Biochemist: The target is a nuclear transport factor 2 family protein from Actinomycetes: MTFTLSELADRAEIEDALHAYAQAQDQDKWQLFDRVFSGDSVIELKGLPVPPLNAEAMRGFLQDFNRTRVTGQHLITNTLIELNGDEARSVSEVFHLTLQTTEQEGVLKRSRGGSLYADAWSRTEDGWRITHRVVTQKHLDESEVEYSPELLQTISAGAGIDWFTVDLKNGGLA

The starting design is an 80-residue minibinder: MSRREELMEELFDYFMKLMDFRNDGDEDGEEEMIEDLMDYLKNNVDDEDIDLVEKMIEFFGNFFHFNNKRLKEVVEKRRR

In silico complex, binder last:
């Protein structure tokens, strides 16, 4: 398979936007979120009692989740991209882990799972943007875990450090 | 849009507003919104759709740690 330089640039930008979405949520860097979705985008969370959301509603939804989240990871992997001029489609396998506070001090809810992101994209004046995302949950394990105060402090200290000072052109960490 | 899709949207809006009141520490606003939701359930949700309300309560309980005893009791009563 041979890609042109333009196609390689398009693919790199799409992959960067996928990672920007994950980092926006995982690091509370919400300015990255503003560069991922188009203004008229639709996001569907299949199997959950959640109606289709636009990007603004999705941001609010995730920000509310993060109010009890101690830490989280979304790992975007195995992405396949099909380019068609100014449109594209992608599918990604996503592993995620989150720790949330509970009402019991020292007890956290650990959620680990995997899902598929199926995305439709359009090239805009500001770069590639997702216009439609469908998320399908594949598996989910939830449990309560009890962490020592020392481990919780270590996790919290890491979350407070800005490890990224790079200003990426269209989706920079700032 | 189907009747259940419209119901899901309305319920989701109620629950997200409840999250906003809780997150702001507005106990009076939260209580008023609970009363509004309970009235909505009585006037707009048939017994055949109570499973959707139960799913919504479970989802917000699990995902957002929002647990309201009065809402759970209303749903449990109507399922029996």
């Amino acid at each position: 398979m041979t890609f042109t330089l333009s196609e390689l640039a398009d693919r790199a930008e799409i992959e960067d936007a996928l990672h920007a979405y994950a980092q926006a949520q995982d690091q509370d860097k919400w300015q990255l979120f503003d560069r991922v979705f188009s203004g008229d985008s639709v996001i569907e969370l299949k199997g959950l009692p959640v109606p289709p959301l636009n990007a603004e509603a999705m941001r609010g939804f995730l920000q509310d989740f993060n109010r009890t989240r101690v830490t989280g990871q979304h790992l975007i992997t195995n992405t396949l991209i099909e380019l068609n001029g100014d449109e594209a489609r992608s599918v990604s396998e996503v592993f995620h882990l989150t720790l949330q506070t509970t009402e019991q001090e020292g007890v956290l809810k650990r959620s680990r799972g995997g899902s598929l992101y199926a995305d439709a994209w359009s090239r805009t004046e500001d770069g590639w943007r997702i216009t439609h995302r469908v998320v399908t949950q594949k598996h989910l394990d939830e449990s309560e875990v009890e962490y020592s105060p020392e481990l919780l402090q270590t996790i919290s200290a890491g979350a407070g450090i800005d490890w990224f000072t790079v200003d990426l052109k269209n989706g920079g960490l700032a | 849009m189907s009747r259940r899709e419209e119901l899901m949207e309305e319920l989701f809006d109620y629950f997200m507003k409840l999250m906003d009141f809780r997150n702001d520490g507005d106990e009076d606003g939260e209580e008023e919104m609970i009363e509004d939701l309970m009235d909505y359930l009585k006037n707009n949700v048939d017994d055949e759709d109570i499973d959707l309300v139960e799913k919504m309560i479970e989802f917000f309980g699990n995902f957002f740690h929002f647990n309201n005893k009065r809402l759970k009791e209303v749903v449990e009563k109507r399922r029996r």

How does it sit?

Structural biologist: It binds through its first and third helices. Binder Met8, Phe12 and Phe59 gather around the target loop running from Leu48 to Leu53. Binder Met16, Phe63 and Phe64 join Phe12 and Phe59 against Phe61, on a target helix that also presents Asp64, Phe65 and Arg67. Beyond that, binder Asn62 and His65 reach the region of target Gln100 and Lys109. All structures and binding effects here are model predictions, and experiments might show something different.

Biochemist: What does M8A do, in the first helix?

Structural biologist: The mutant is predicted to bind far more weakly. Binder Met8 lies across target Pro49, Val50 and Pro51, and alanine makes no lasting contact there. A long, flexible, nonpolar side chain seems to be needed to cover that hydrophobic loop.

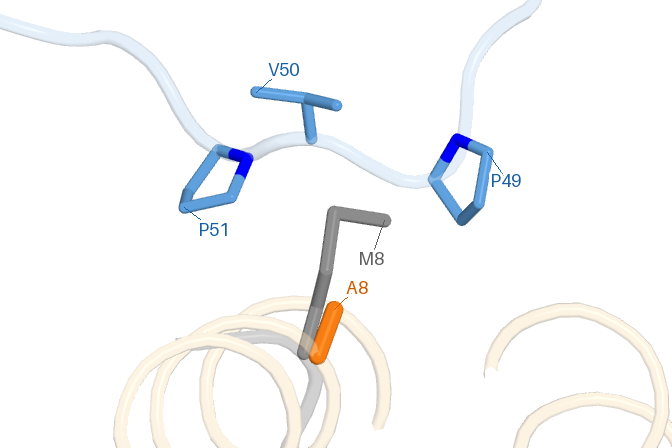
M8A beside target Pro49, Val50 and Pro51, with the old side chain gray, the new one orange and target residues blue. Each close-up shows one of several predicted models, with close polar atoms joined by dashes; the description keeps to bonds found in a majority of the models.

Biochemist: And K55E, reversing a charge on the third helix?

Structural biologist: Predicted binding is essentially unchanged. Binder Lys55 only grazes target Pro49, while glutamate rests against it. Proline offers no charge to pair with, which may be why either sign will do. The edit is not kept.

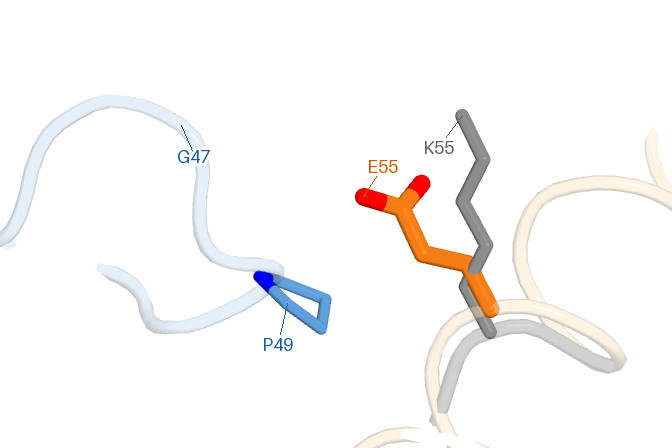
K55E with target Gly47 and Pro49.

Biochemist: What about M19Q?

Structural biologist: Predicted affinity stays about the same. Methionine and glutamine both just brush target Asp64, so binder position 19 looks too peripheral for the added polarity to matter.

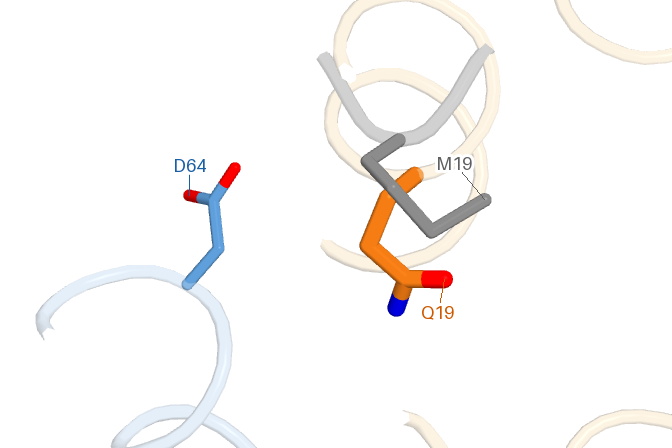
M19Q with target Asp64.

Biochemist: F12M trades an aromatic ring for a flexible chain. How does it fare?

Structural biologist: The modelled interaction gets weaker. Binder Phe12 spans target Val50, Pro51, Leu53 and Phe61. Methionine misses Leu53, and the binder's Met8 also lets go of Val50. Elsewhere, binder Phe60 meets target Phe61 and binder Asn62 gains hydrogen bonds to target Lys109 and Glu142, but these do not compensate. The broad ring probably fills the space between the loop and the helix better.

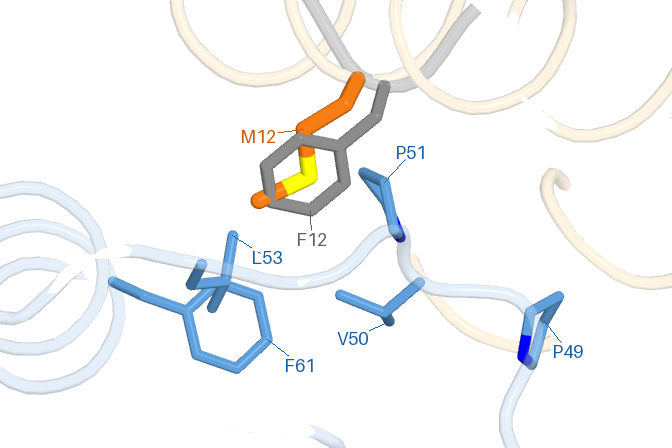
F12M among target Pro49, Val50, Pro51, Leu53 and Phe61.

Biochemist: What happens with H65Q, in the loop after the third helix?

Structural biologist: Predicted affinity is higher, and this becomes the best design so far. Binder His65 lies against target Gln100 and Thr102. Glutamine keeps Gln100 and exchanges Thr102 for Thr68 and Lys109, while binder Asn62 gains hydrogen bonds to target Lys109 and Glu142. A slimmer, flexible amide may settle more easily into this polar patch. The Asn62 bonds also appear in F12M, so they alone do not guarantee a gain.

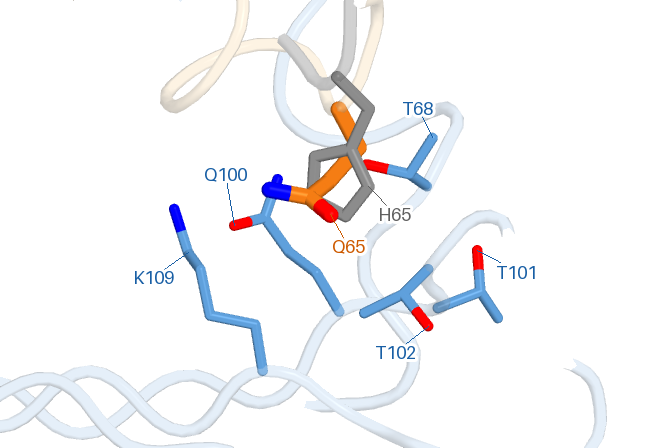
H65Q with target Thr68, Gln100, Thr101, Thr102 and Lys109.

Biochemist: With H65Q carried forward, what does E9R do?

Structural biologist: It leaves predicted binding much as it was. Like binder Glu9, arginine leans on target Pro51, and it adds a hydrogen bond to the backbone of Pro52. A bond at the rim may gain little over bonding to water. Glu9 stays.

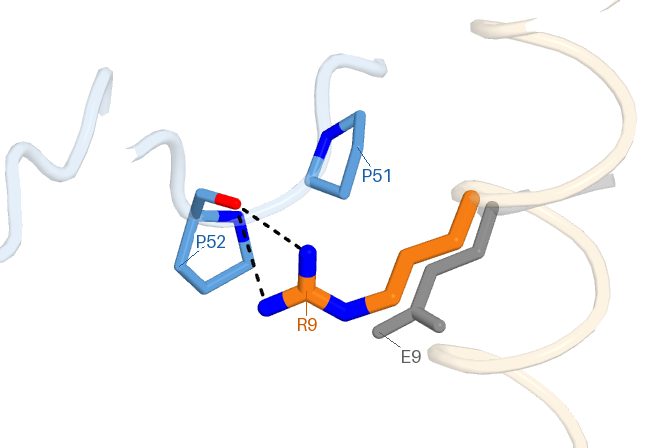
E9R with target Pro51 and Pro52.

Biochemist: And F64K, at the end of the third helix?

Structural biologist: Predicted binding is sharply reduced. Binder Phe64 nestles against target Phe61, Asp64 and Phe65, whereas lysine leaves all of them and only skims Thr68. Binder Phe63 and Gln65 also lose their hold on target Gln100. The ring appears to anchor this end of the binder, and a charged chain is a poor partner for the target's aromatic rings, even with an aspartate nearby.

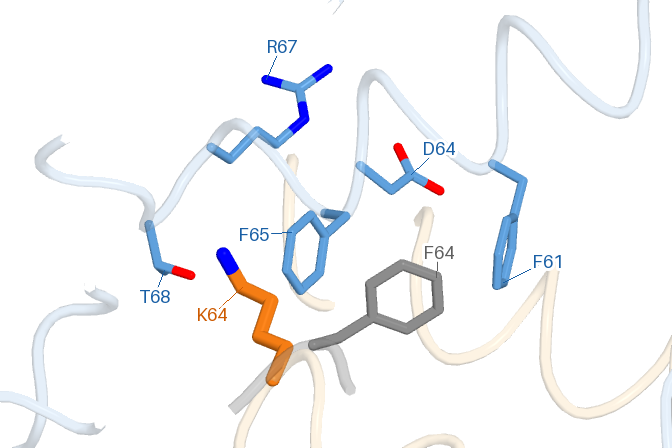
F64K with target Phe61, Asp64, Phe65, Arg67 and Thr68.

Biochemist: Back at position 12, what about F12I?

Structural biologist: Predicted affinity is much lower. Isoleucine retains target Val50 and Pro51 but reaches neither Leu53 nor Phe61, and a new contact between binder Met16 and target Gly60 does not make up for it. Taken with F12M, this suggests that hydrophobicity is not enough: the side chain must bridge from the target's loop to its helix.

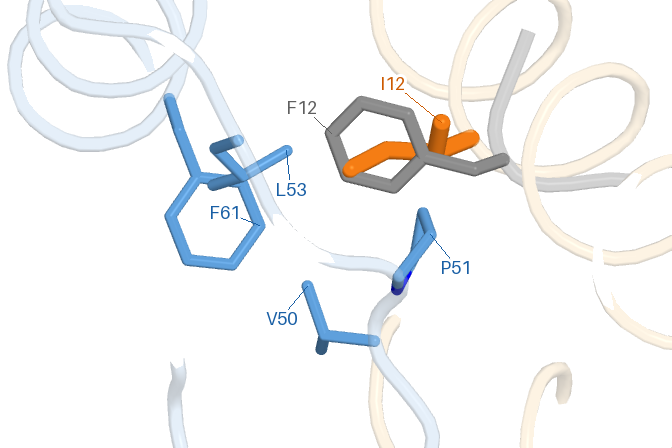
F12I among target Val50, Pro51, Leu53 and Phe61.

Biochemist: F60V also replaces a ring with a branched side chain. What follows?

Structural biologist: The mutant is predicted to bind about as tightly as the best design so far. Binder Phe60 touches target Phe61 in that design. Valine loses the contact, as does binder Met16. Other binder rings still surround the target's Phe61, which may make these contacts dispensable. The edit is not retained.

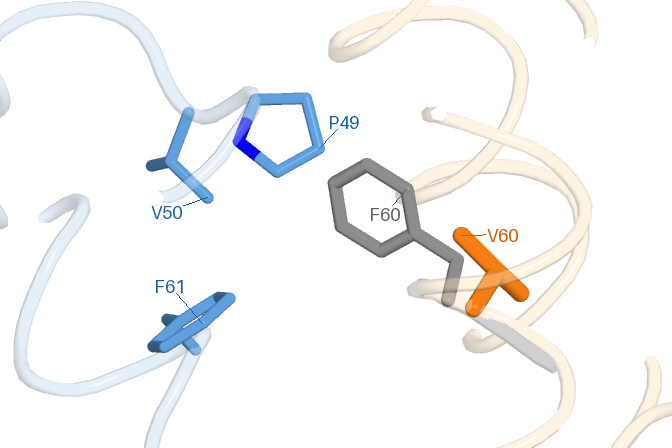
F60V with target Pro49, Val50 and Phe61.

Biochemist: How does N23Y do, further along the first helix?

Structural biologist: There is no real change in predicted affinity. Binder Asn23 hydrogen-bonds to target Asp64 and lies against Arg67, with a backbone hydrogen bond there too. Tyrosine keeps only the side-by-side contact with Arg67. Either those bonds are worth little or the larger surface offsets their loss.

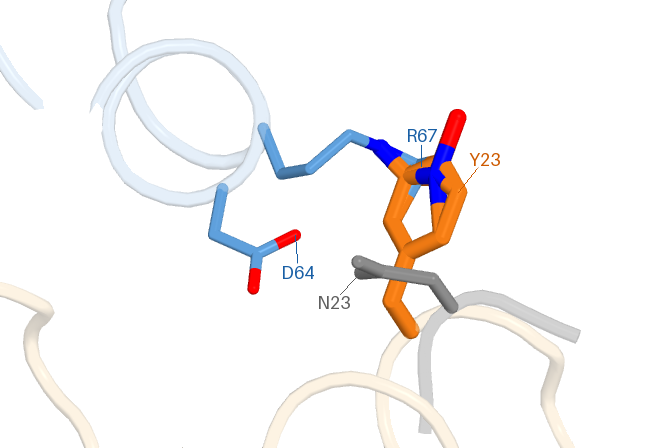
N23Y with target Asp64 and Arg67.

Biochemist: And a tyrosine on the third helix, N62Y?

Structural biologist: That mutant is predicted to bind more weakly. The backbone hydrogen bond to target Lys109 survives, but the bonds from binder Asn62's side chain to Lys109 and Glu142 give way to a ring resting on Glu142. Binder Phe63 leaves target Phe61 for Leu140, and binder Gln65 loses target Gln100. A small amide can both donate to glutamate and accept from lysine, while the bulky ring seems to displace its neighbours.

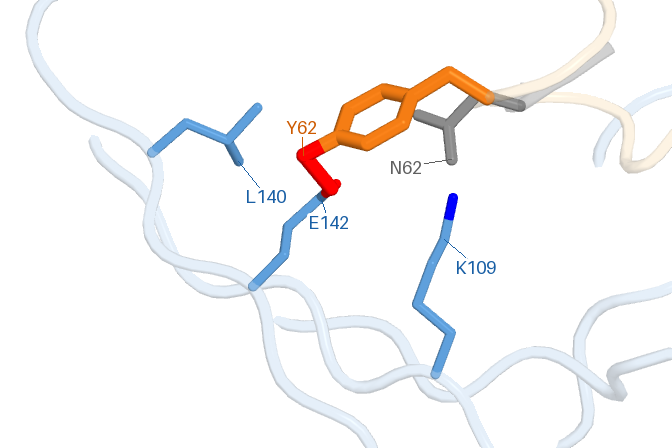
N62Y with target Lys109, Leu140 and Glu142.

Biochemist: What about a small residue at 23, with N23S?

Structural biologist: The modelled interaction is about as strong as before. Serine, like tyrosine, stays against target Arg67 without either hydrogen bond. Since it has no extra surface to offer in exchange, the bonds made by binder Asn23 probably contribute little net binding.

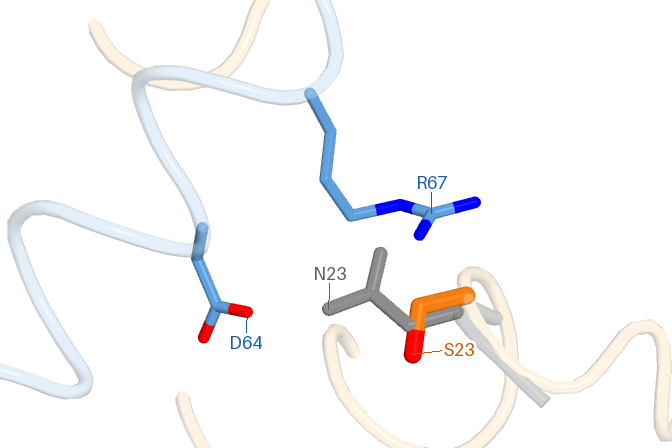
N23S with target Asp64 and Arg67.

Biochemist: F63R brings a charge in among the aromatic residues. What is the result?

Structural biologist: Predicted binding holds roughly steady. Arginine loses binder Phe63's contact with target Phe61, but keeps the one with Phe65 and the backbone hydrogen bond to Gln100. Its long stem and flat tip may stand in for part of the ring, and a backbone bond needs no particular side chain. Phe63 remains in the design.

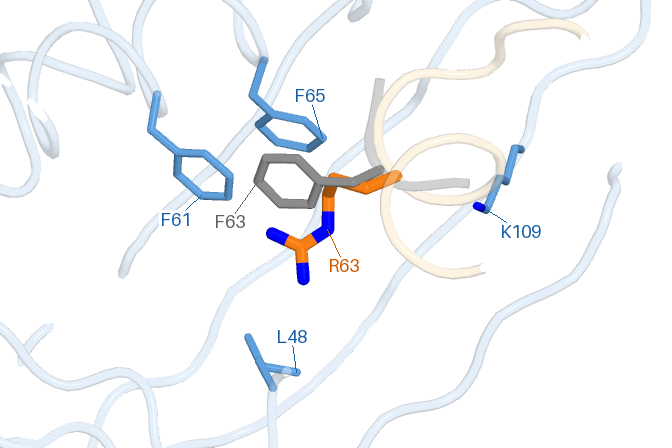
F63R with target Leu48, Phe61, Phe65 and Lys109.

Biochemist: And Q65P, in the loop?

Structural biologist: The modelled interaction gets far weaker. Binder Gln65 meets target Thr68, Gln100 and Lys109, while proline touches only Glu103. The effects spread: binder Asn62 loses its backbone bond to target Lys109, binder Phe63 leaves target Phe61, and binder Asn23 loses its bond to target Asp64. A new salt bridge from binder Asp24 to target Arg67 does not rescue it. Proline restricts the backbone and has no amide hydrogen, so it plausibly distorts the loop and shifts the binder.

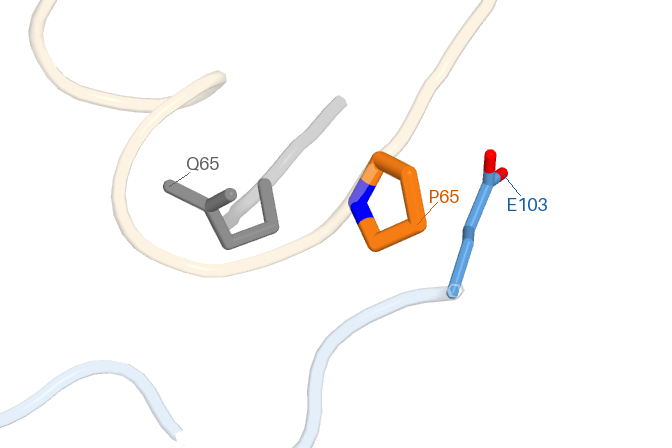
Q65P near target Glu103, with the old binder laid onto the new pose.

Biochemist: What does N23L do?

Structural biologist: It is predicted to bind more tightly, and it becomes the best design so far. Leucine gives up the hydrogen bond to target Asp64 but lies against both Asp64 and Arg67, preserving the backbone bond to Arg67 that tyrosine and serine lose. Binder Asp24 also forms a salt bridge with that arginine. Charged residues have nonpolar stems, and leucine may be the right shape to cover them. It also favors a helix, which could help position Asp24.

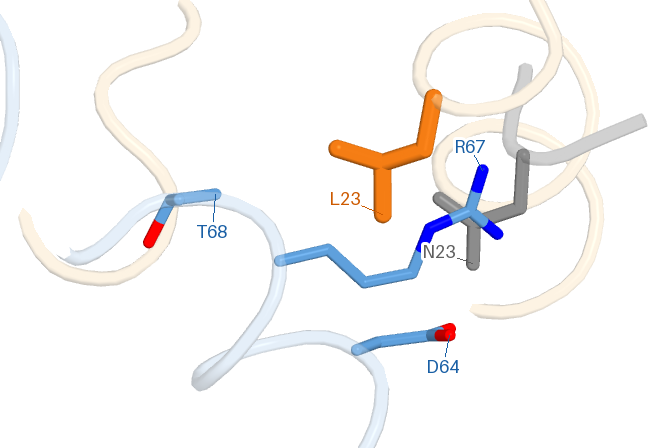
N23L with target Asp64, Arg67 and Thr68.

Biochemist: On top of H65Q+N23L, F64Y adds only a hydroxyl. How does that go?

Structural biologist: Predicted affinity is far lower. Tyrosine keeps the contacts of binder Phe64 with target Phe61, Asp64 and Phe65, and even adds a hydrogen bond to the backbone of Phe61. The contacts therefore don't explain the loss. The hydroxyl may be cramped, or costly to strip of water, which would fit with lysine's poor showing here.

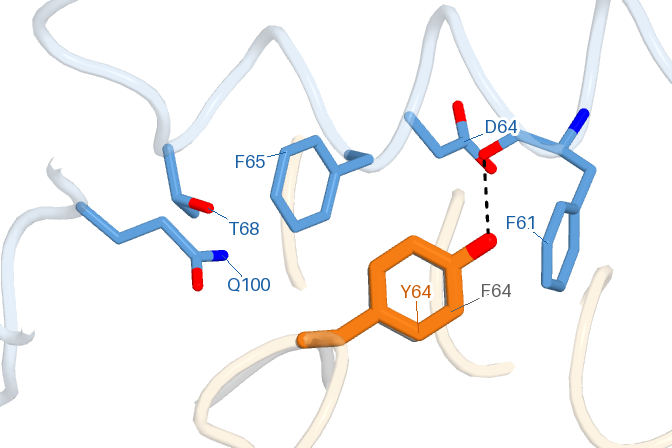
F64Y with target Phe61, Asp64, Phe65, Thr68 and Gln100.

Biochemist: What about N67D?

Structural biologist: Predicted binding is effectively unchanged. Neither asparagine nor aspartate at this binder loop position stays in touch with the target, so the new charge has no evident partner. The edit is left out.

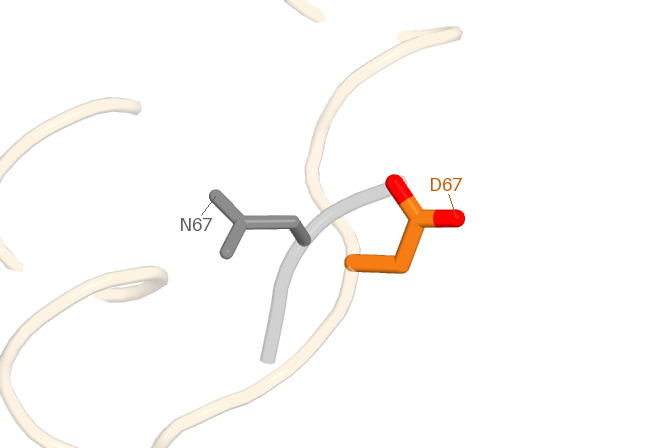
N67D, with no target residue close enough to be drawn.

Biochemist: Which design comes out best overall?

Structural biologist: H65Q+N23L, which has a confidently modelled interface and is predicted to bind far more tightly than the start. Its sequence is: MSRREELMEELFDYFMKLMDFRLDGDEDGEEEMIEDLMDYLKNNVDDEDIDLVEKMIEFFGNFFQFNNKRLKEVVEKRRR

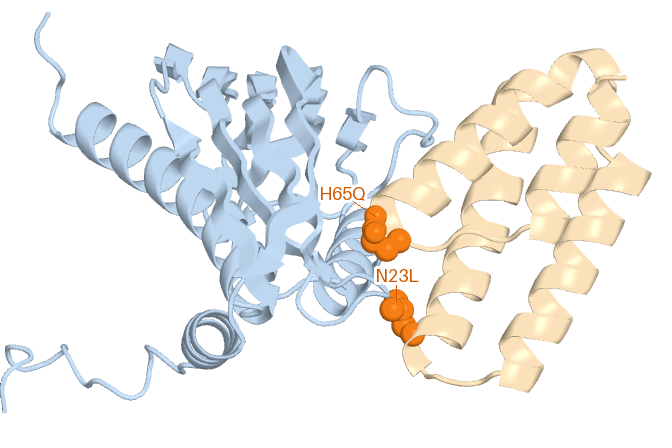
The whole final complex, with the target pale blue, the binder pale orange and the side chains that differ from the start as orange spheres.

Biochemist: So what does this target want from a binder?

Structural biologist: The predictions favor a well-fitted hydrophobic centre: long, nonpolar binder Met8 over the target's Pro49 to Pro51, binder Phe12 bridging that loop to target Phe61, and binder Phe64 against target Phe61 and Phe65. Binder Phe59 shares this surface, though no mutant tests it. Around the centre, they favor leucine at binder position 23 against target Asp64 and Arg67, asparagine at 62 between target Lys109 and Glu142, and glutamine at 65 beside target Gln100 and Lys109.

They disfavor trimming binder Met8, replacing the ring at 12, adding a charge or even a hydroxyl at 64, a bulky ring at 62 and proline at 65. Binder positions 9, 19, 55, 60, 63 and 67 tolerate the substitutions tried. Across these mutants, an extra hydrogen bond is a poor guide to predicted affinity, and the fit of the side chain seems to count for more.